The target is a bacterial YdhG-like domain-containing protein. The site is formed mainly by two loops, with the edges of a strand and a helix alongside.

Target sequence: MTNRNKAVDAFMKTLEHPRKAEVERIRALILGLDKDIQERIKWNAPSFGPGQEDRVTFRLAPKGKLQLIFHRGAKAKDAAGFAFEDPSGLLQWAAKDRAVLELGEAEAVKPQVLGELVRRWMAATREG

Starting nanobody: EVQLVESGGGLVQAGGSLRLSCVASGILFRRFGMAWYRQPPGNERDWVATISRGGTSYADSVKGRFTVSRDNAKNTLYLQMNSLEPEDTATYYCWDAYYDIWGQGTLVTVSS

Backbone model:
């Protein structure tokens, strides 16, 4: 994968997480969606987005937690006109433009469903 | 084993109503979102409606005419279809996104 980042590789090498293998699989899935997706470490976890932006970020704390946070970056944006349709119904909304996807409960979310959800979020938030 | 079974389809005149059911087995029904899709003859499957913990959503073509609901005690998803039009003719499927499973479908035919 040409969009891998050495800082994220180093982070993953030393990561102590019971679901580390699943984190690596999801990382690879997200990076494989589009070569324009870049990765970095934010909020003490792998984070993904087009260019220099962060849009989907792991939440790995407390230890054993495995979530993806769907967001529009660190800077506040006007959410009043923001809308995103989620036909899967898997996103748990914390705000109009911020949602949580629980990963790795007893049954894993299917890769095709996860990949499509991330792809659509990246597209919907590409300009902000 | 997780399974979805749709029912309630049939022939109905334009302007009429139908209620579709989708019975789910092996699923913690209230936990995740479920959706209705439809496949018109000779066309691709189109999203119709979703119900989740956060509420309901609808495709523009069905807003105000269709209502998705669920009964957790019966593990059943419903689609109430009112003011039906010939363009609503399709095979209707329920989908569980978490398990990525589909029912076998139930045919709805709306005559003019």
């Amino acid at each position: 994968m040409t969009n891998r980042n050495k800082a994220v590789d180093a982070f993953m090498k030393t990561l102590e997480h019971p679901r580390k293998a699943e984190v690596e699989r999801i990382r690879a899935l997200i990076l494989g969606l589009d070569k324009d997706i870049q990765e970095r470490i934010k909020w003490n976890a792998p984070s993904f987005g087009p260019g220099q932006e962060d849009r989907v970020t792991f939440r790995l704390a407390p230890k054993g937690k495995l979530q993806l946070i769907f967001h529009r970056g660190a800077k506040a944006k006007d959410a009043a006109g923001f809308a995103f349709e989620d036909p899967s119904g898997l996103l748990q909304w914390a705000a109009k433009d911020r949602a949580v996807l629980e990963l790795g409960e007893a049954e894993a979310v299917k890769p095709q469903v996860l990949g499509e959800l991330v792809r659509r979020w990246m597209a919907a938030t590409r300009e902000g | 084993e997780v399974q979805l079974v749709e029912s309630g389809g049939g022939l109905v005149q334009a302007g009429g109503s139908l209620r579709l059911s989708c019975v789910a087995s092996g699923i913690l029904f209230r936990r995740f979102g479920m959706a209705w899709y439809r496949q018109p003859p000779g066309n691709e499957r189109d999203w119709v409606a979703t119900i989740s913990r956060g509420g309901t959503s609808y495709a523009d073509s069905v807003k105000g005419r269709f209502t998705v609901s669920r009964d957790n005690a019966k593990n059943t998803l419903y689609l109430q279809m009112n003011s039906l039009e010939p363009e609503d003719t399709a095979t209707y499927y329920c989908w569980d996104a978490y398990y990525d499973i589909w029912g076998q479908g139930t045919l709805v035919t709306v005559s003019s």

All structures and binding effects here are computed predictions, with nothing measured at the bench. Numbering is sequential along each chain, not by an antibody scheme.

At the start, the binder's Phe32, Trp47, Thr50, Ser52, Trp95 and Ala97 cover the target loop from Glu85 to Leu90. The binder's Tyr98 and Asp100 meet the other loop, Glu107 to Lys110, and Asp100 and Trp95 also reach the target's helical Val113. Each mutant is built on the running best, initially this design, and compared with it.

D100S is predicted to bind far more weakly. Asp100 in CDR3 rests against the target's Lys110 and Val113, and with serine there the nanobody has no reliable placement. Losing a negative charge near the lysine is a plausible cause, although the modelled contact is packing rather than a salt bridge.

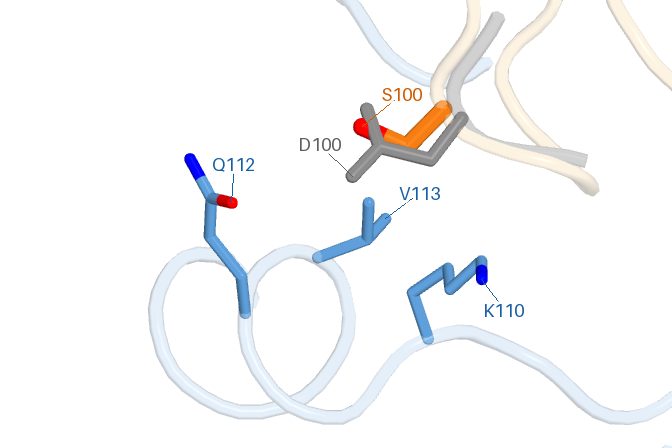
D100S, with the old side chain in gray, the new one in orange, and target Lys110, Gln112 and Val113 in blue. Only one of the repeated predictions is pictured each time, with dashes for its possible hydrogen bonds; a bond that most other predictions lack is treated as absent in the text.

D100K also gives much weaker predicted binding, with no trustworthy pose. It puts a positive charge where the aspartate meets target Lys110. Repulsion may contribute, but since neutral serine fails too, the simpler inference is that the aspartate itself matters.

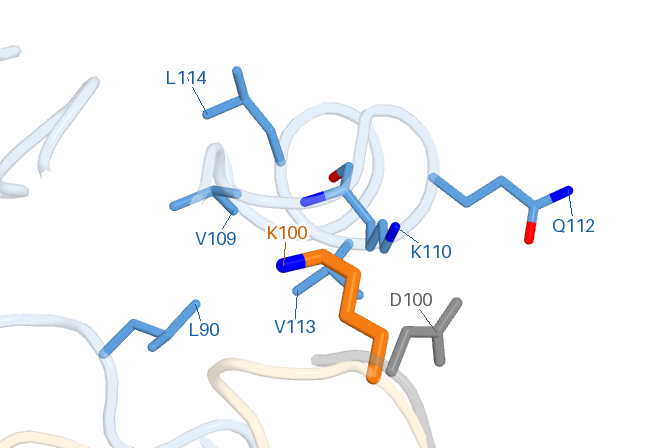
D100K laid onto the earlier pose, near target Val109, Lys110 and Val113.

With A35F, predicted binding is far weaker. Ala35 in CDR1 only grazes target Pro87, and the phenylalanine version cannot be docked convincingly. There is probably room for a methyl group here but not a ring.

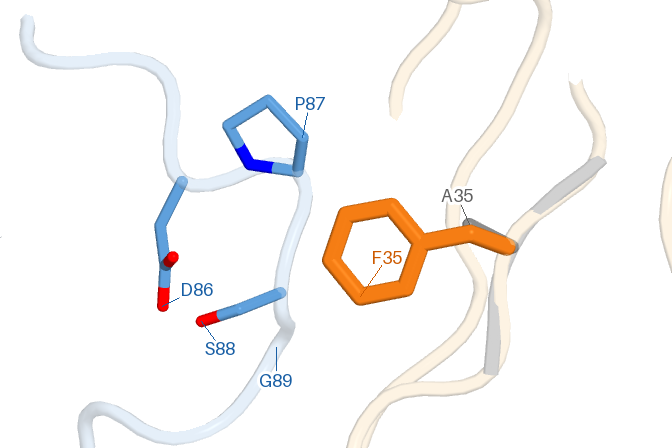
A35F laid onto the earlier pose, beside target Asp86 to Gly89.

G33K is expected to bind much more weakly. Gly33 in CDR1 lightly touches target Ser88 and Gly89, and lysine leaves the complex uncertain. Having no side chain may be what lets the two backbones approach each other.

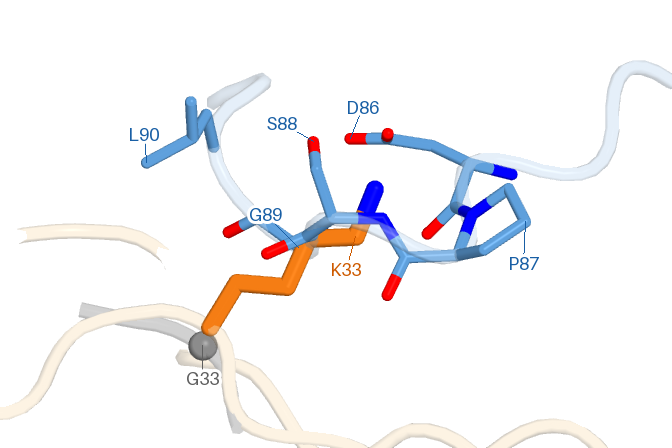
G33K laid onto the earlier pose, beside target Asp86 to Leu90.

Y58R/D100F is predicted to bind far more weakly, again without a dependable pose. Tyr58 in CDR2 only brushes target Glu85, while Asp100 lies on target Lys110 and Val113. Arginine near a glutamate looks attractive, but its effect cannot be separated from the loss of Asp100, which could explain the result alone.

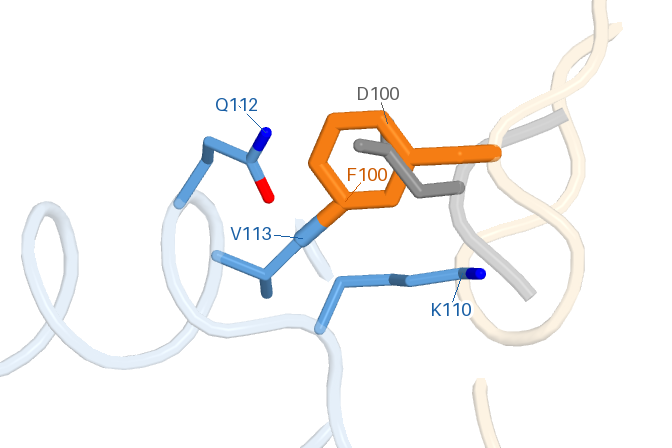
The D100F replacement, with target Lys110, Gln112 and Val113.

Y98L/Y99S is predicted to bind more tightly and becomes the running best. In CDR3, Tyr98 packs against target Glu107 and hydrogen-bonds to its backbone. Leu98 gives up that bond, keeps the packing and adds target Val109, a natural partner for an aliphatic side chain. Tyr99 skims target Glu107 and Lys110, and Ser99 skims only the lysine. This mutant alone cannot say which replacement helps.

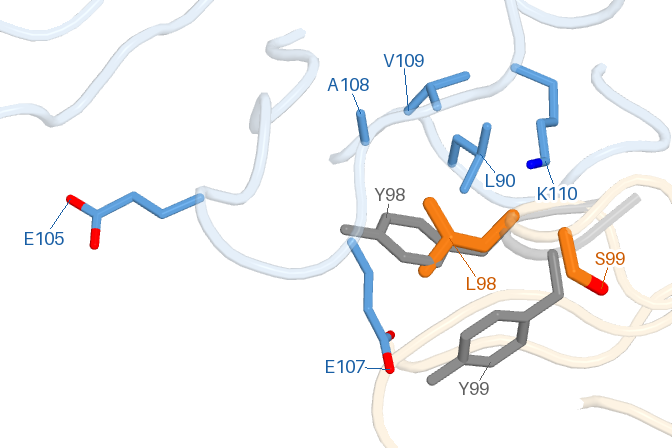
Y98L/Y99S, with target Leu90, Glu107, Val109 and Lys110.

For T50K/A97S, modelled binding is much weaker and no clear pose emerges. Thr50 in CDR2 sits against target Pro87 and hydrogen-bonds to its backbone, while Ala97 in CDR3 fits against target Ser88 and Leu90. A long lysine could disrupt the first contact and an added hydroxyl the second, so either may be responsible.

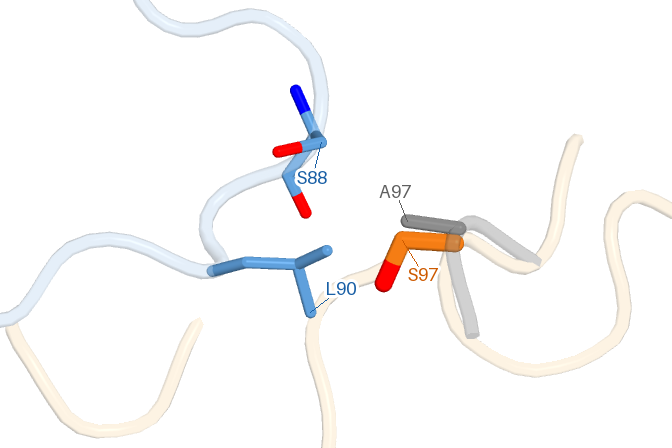
The A97S replacement laid onto the earlier pose, with target Ser88 and Leu90.

A97D is predicted to bind far more weakly. The alanine's packing against target Ser88 and Leu90 gives way to an unreliable complex. Pressing a carboxylate against leucine probably strips it of water without offering a compensating charge.

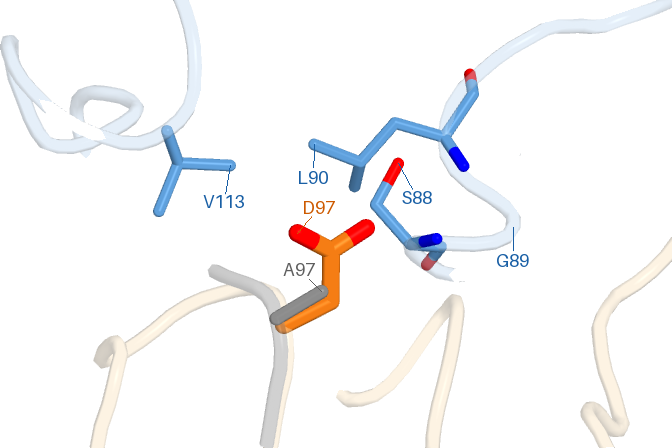
A97D laid onto the earlier pose, with target Ser88, Gly89, Leu90 and Val113.

M34L tightens predicted binding and is carried forward. Met34 in CDR1 has no consistent target contact, and Leu34 makes only a glancing one with target Ser88. The contacts do not really explain the gain, though leucine might help support the binder's own loop.

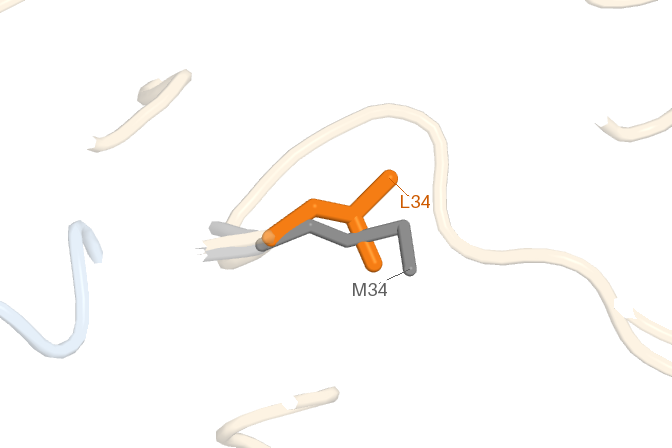
M34L, with no target residue close enough to be drawn.

G33Q is computed to bind much more weakly. Gly33 lightly touches target Ser88, Gly89 and Leu90. With glutamine the pose shifts, and the faint contacts are to Asp86, Gly89 and Leu90 instead. As with lysine, the likely problem is a lack of room.

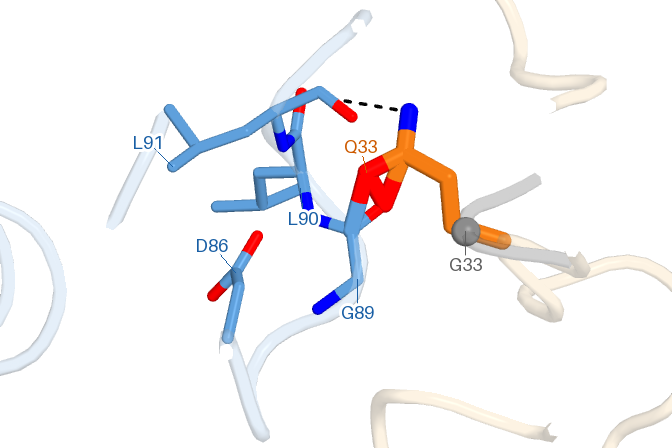
G33Q with the old binder laid onto the new pose, near target Asp86, Gly89, Leu90 and Leu91.

L98Y is predicted to bind more weakly, so leucine stays. The restored tyrosine keeps the packing against target Glu107 and Val109, adds target Leu90 and recovers the hydrogen bond to the Glu107 backbone. Because Ser99 is unchanged, this isolates a preference for leucine at 98, despite tyrosine's richer contacts. Perhaps fitting the ring and burying its hydroxyl cost more than those contacts return.

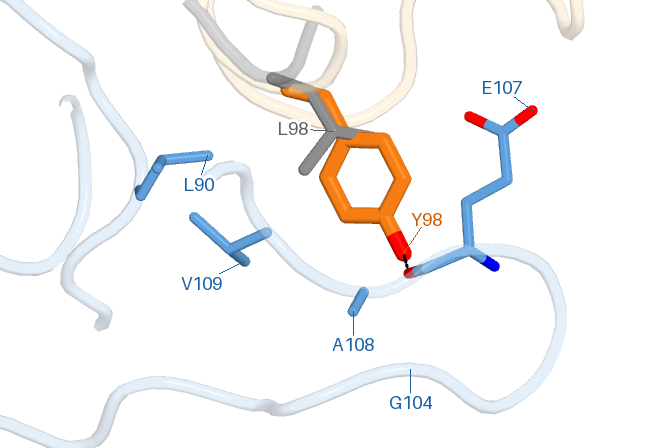
L98Y, with target Leu90, Glu107 and Val109.

F32P is expected to bind more tightly and joins the running best. By this stage Phe32 in CDR1 has lost its steady contact with the target, whereas Pro32 packs against target Leu90. The salt bridge to target Glu107 also passes from the binder's Arg30 to Arg31. Proline restricts the backbone, so it may hold CDR1 in a shape that suits both contacts.

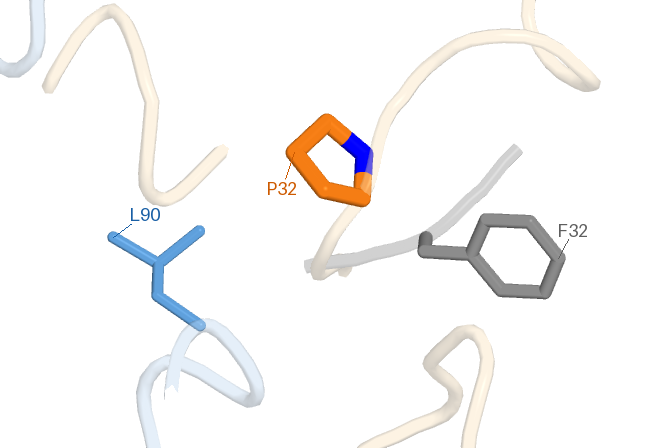
F32P, with target Leu90.

G33L/R53Q makes predicted binding far weaker and leaves the placement unresolved. Beforehand, Gly33 skims target Ser88 to Leu90, and Arg53 in CDR2 just reaches target Gln92. The earlier results at 33 make leucine the main suspect, but R53Q is not tested alone.

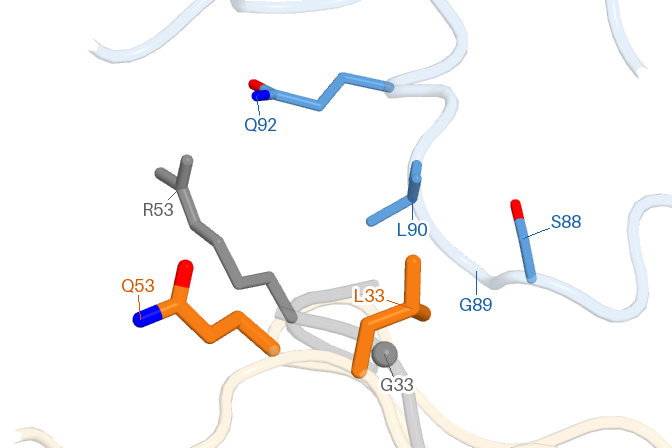
G33L/R53Q laid onto the earlier pose, with target Ser88, Gly89, Leu90 and Gln92.

L28I leaves predicted binding about the same and is not kept. Neither side chain at this CDR1 position holds a steady target contact. Elsewhere, binder Trp95 regains packing against target Val113, while binder Asp60 comes close to the like-charged target Glu85. These changes may offset each other or simply be minor.

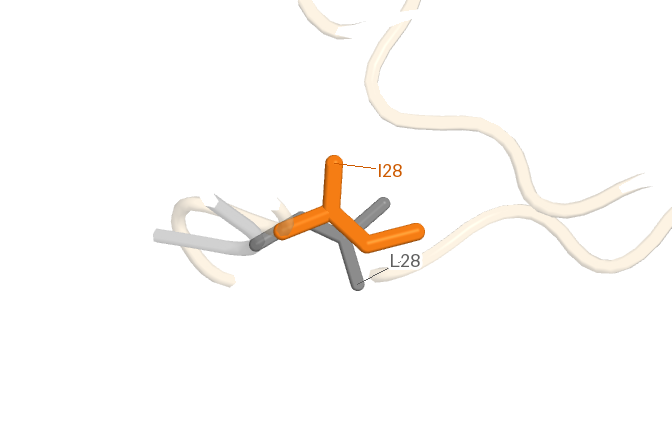
L28I, with no target residue near enough to be drawn.

With A97G, computed binding is essentially unchanged, and alanine stays. Its packing against target Ser88 and Leu90 fades to light touches on those residues and Val113. Meanwhile binder Trp95 picks up target Pro87, and binder Leu98 picks up target Leu90. The neighbours seem able to make up for a missing methyl group.

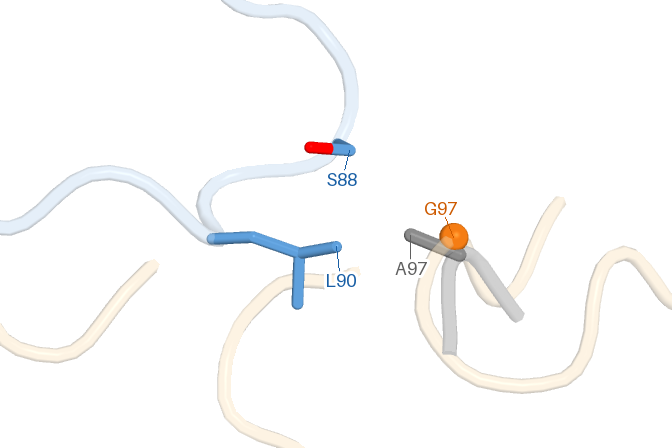
A97G, with target Ser88 and Leu90.

L98R/S99T is predicted to bind more weakly. Arg98 retains leucine's packing against target Glu107 and Val109, hydrogen-bonds to the Glu107 backbone and forms a backbone-to-backbone hydrogen bond with target Lys110. Thr99, like serine, only brushes Glu107 and Lys110. However, binder Pro32 loses its packing against target Leu90, which may outweigh the new bonds. Neither replacement can be blamed individually.

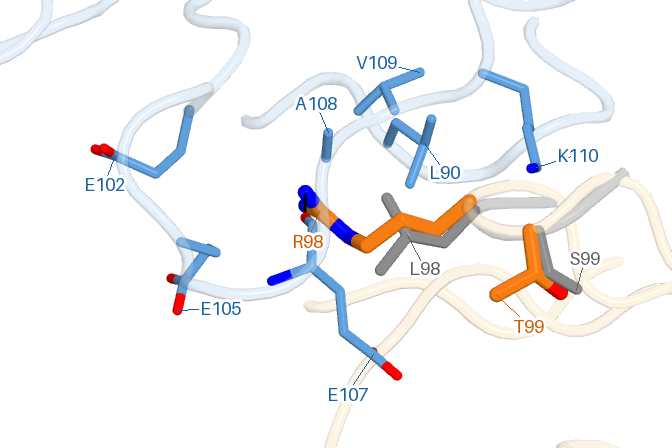
L98R/S99T, with target Leu90, Glu107, Val109 and Lys110.

T50L greatly weakens predicted binding. Thr50's packing and hydrogen bond with target Pro87 disappear, and Leu50 lies against target Gly89 instead. Binder Trp47 loses target Glu85 and Pro87, and binder Pro32 loses target Leu90. Binder Arg53 gains a backbone hydrogen bond with Gly89 and packing against target Gln92, without making up the difference. Threonine's small size and hydroxyl probably keep this loop seated.

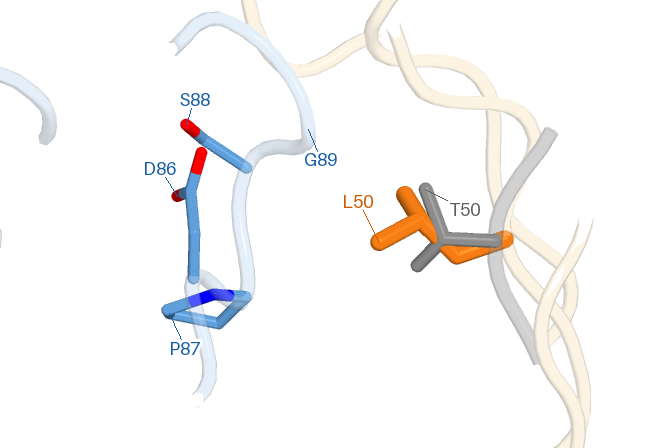
T50L, with target Asp86, Pro87, Ser88 and Gly89.

The best design overall is F32P/M34L/Y98L/Y99S. It is predicted to bind far more tightly than the starting nanobody, and its interface is modelled with confidence.

Final sequence: EVQLVESGGGLVQAGGSLRLSCVASGILFRRPGLAWYRQPPGNERDWVATISRGGTSYADSVKGRFTVSRDNAKNTLYLQMNSLEPEDTATYYCWDALSDIWGQGTLVTVSS

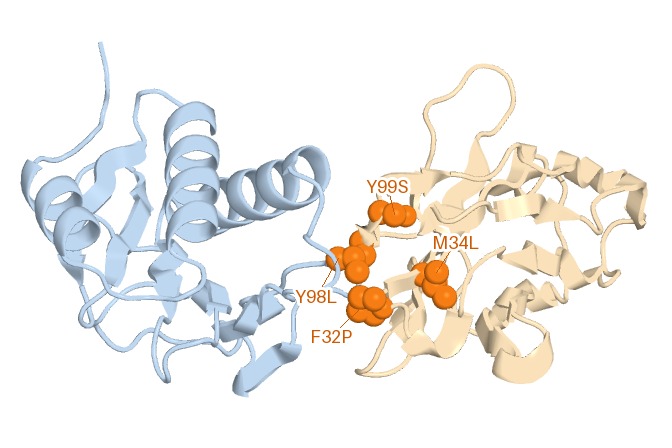
The final complex, with the target in pale blue, the binder in pale orange and side chains that differ from the start as orange spheres.

Against the target's Glu85 to Leu90 loop, the predictions favor a close fit made largely by small binder residues: glycine at 33, alanine at 35, alanine or glycine at 97, and threonine at 50 to hydrogen-bond with the backbone of target Pro87. They also favor proline at 32, against target Leu90, and leucine at 34. The binder's Trp47, Ser52 and Trp95 supply further packing, though no replacement tests them.

Against the target's Glu107 to Val113 stretch, they favor leucine at binder position 98, on Glu107 and Val109, and aspartate at 100, on Lys110 and Val113. Binder Arg31 forms a salt bridge with target Glu107, while binder Asp96 leaves a like charge near that glutamate, at an untested cost.

The predictions argue against bulk at 33, 35 or 50, a negative charge at 97, and giving up Asp100. They also discourage trading Leu98 for a larger, more polar residue merely to gain hydrogen bonds.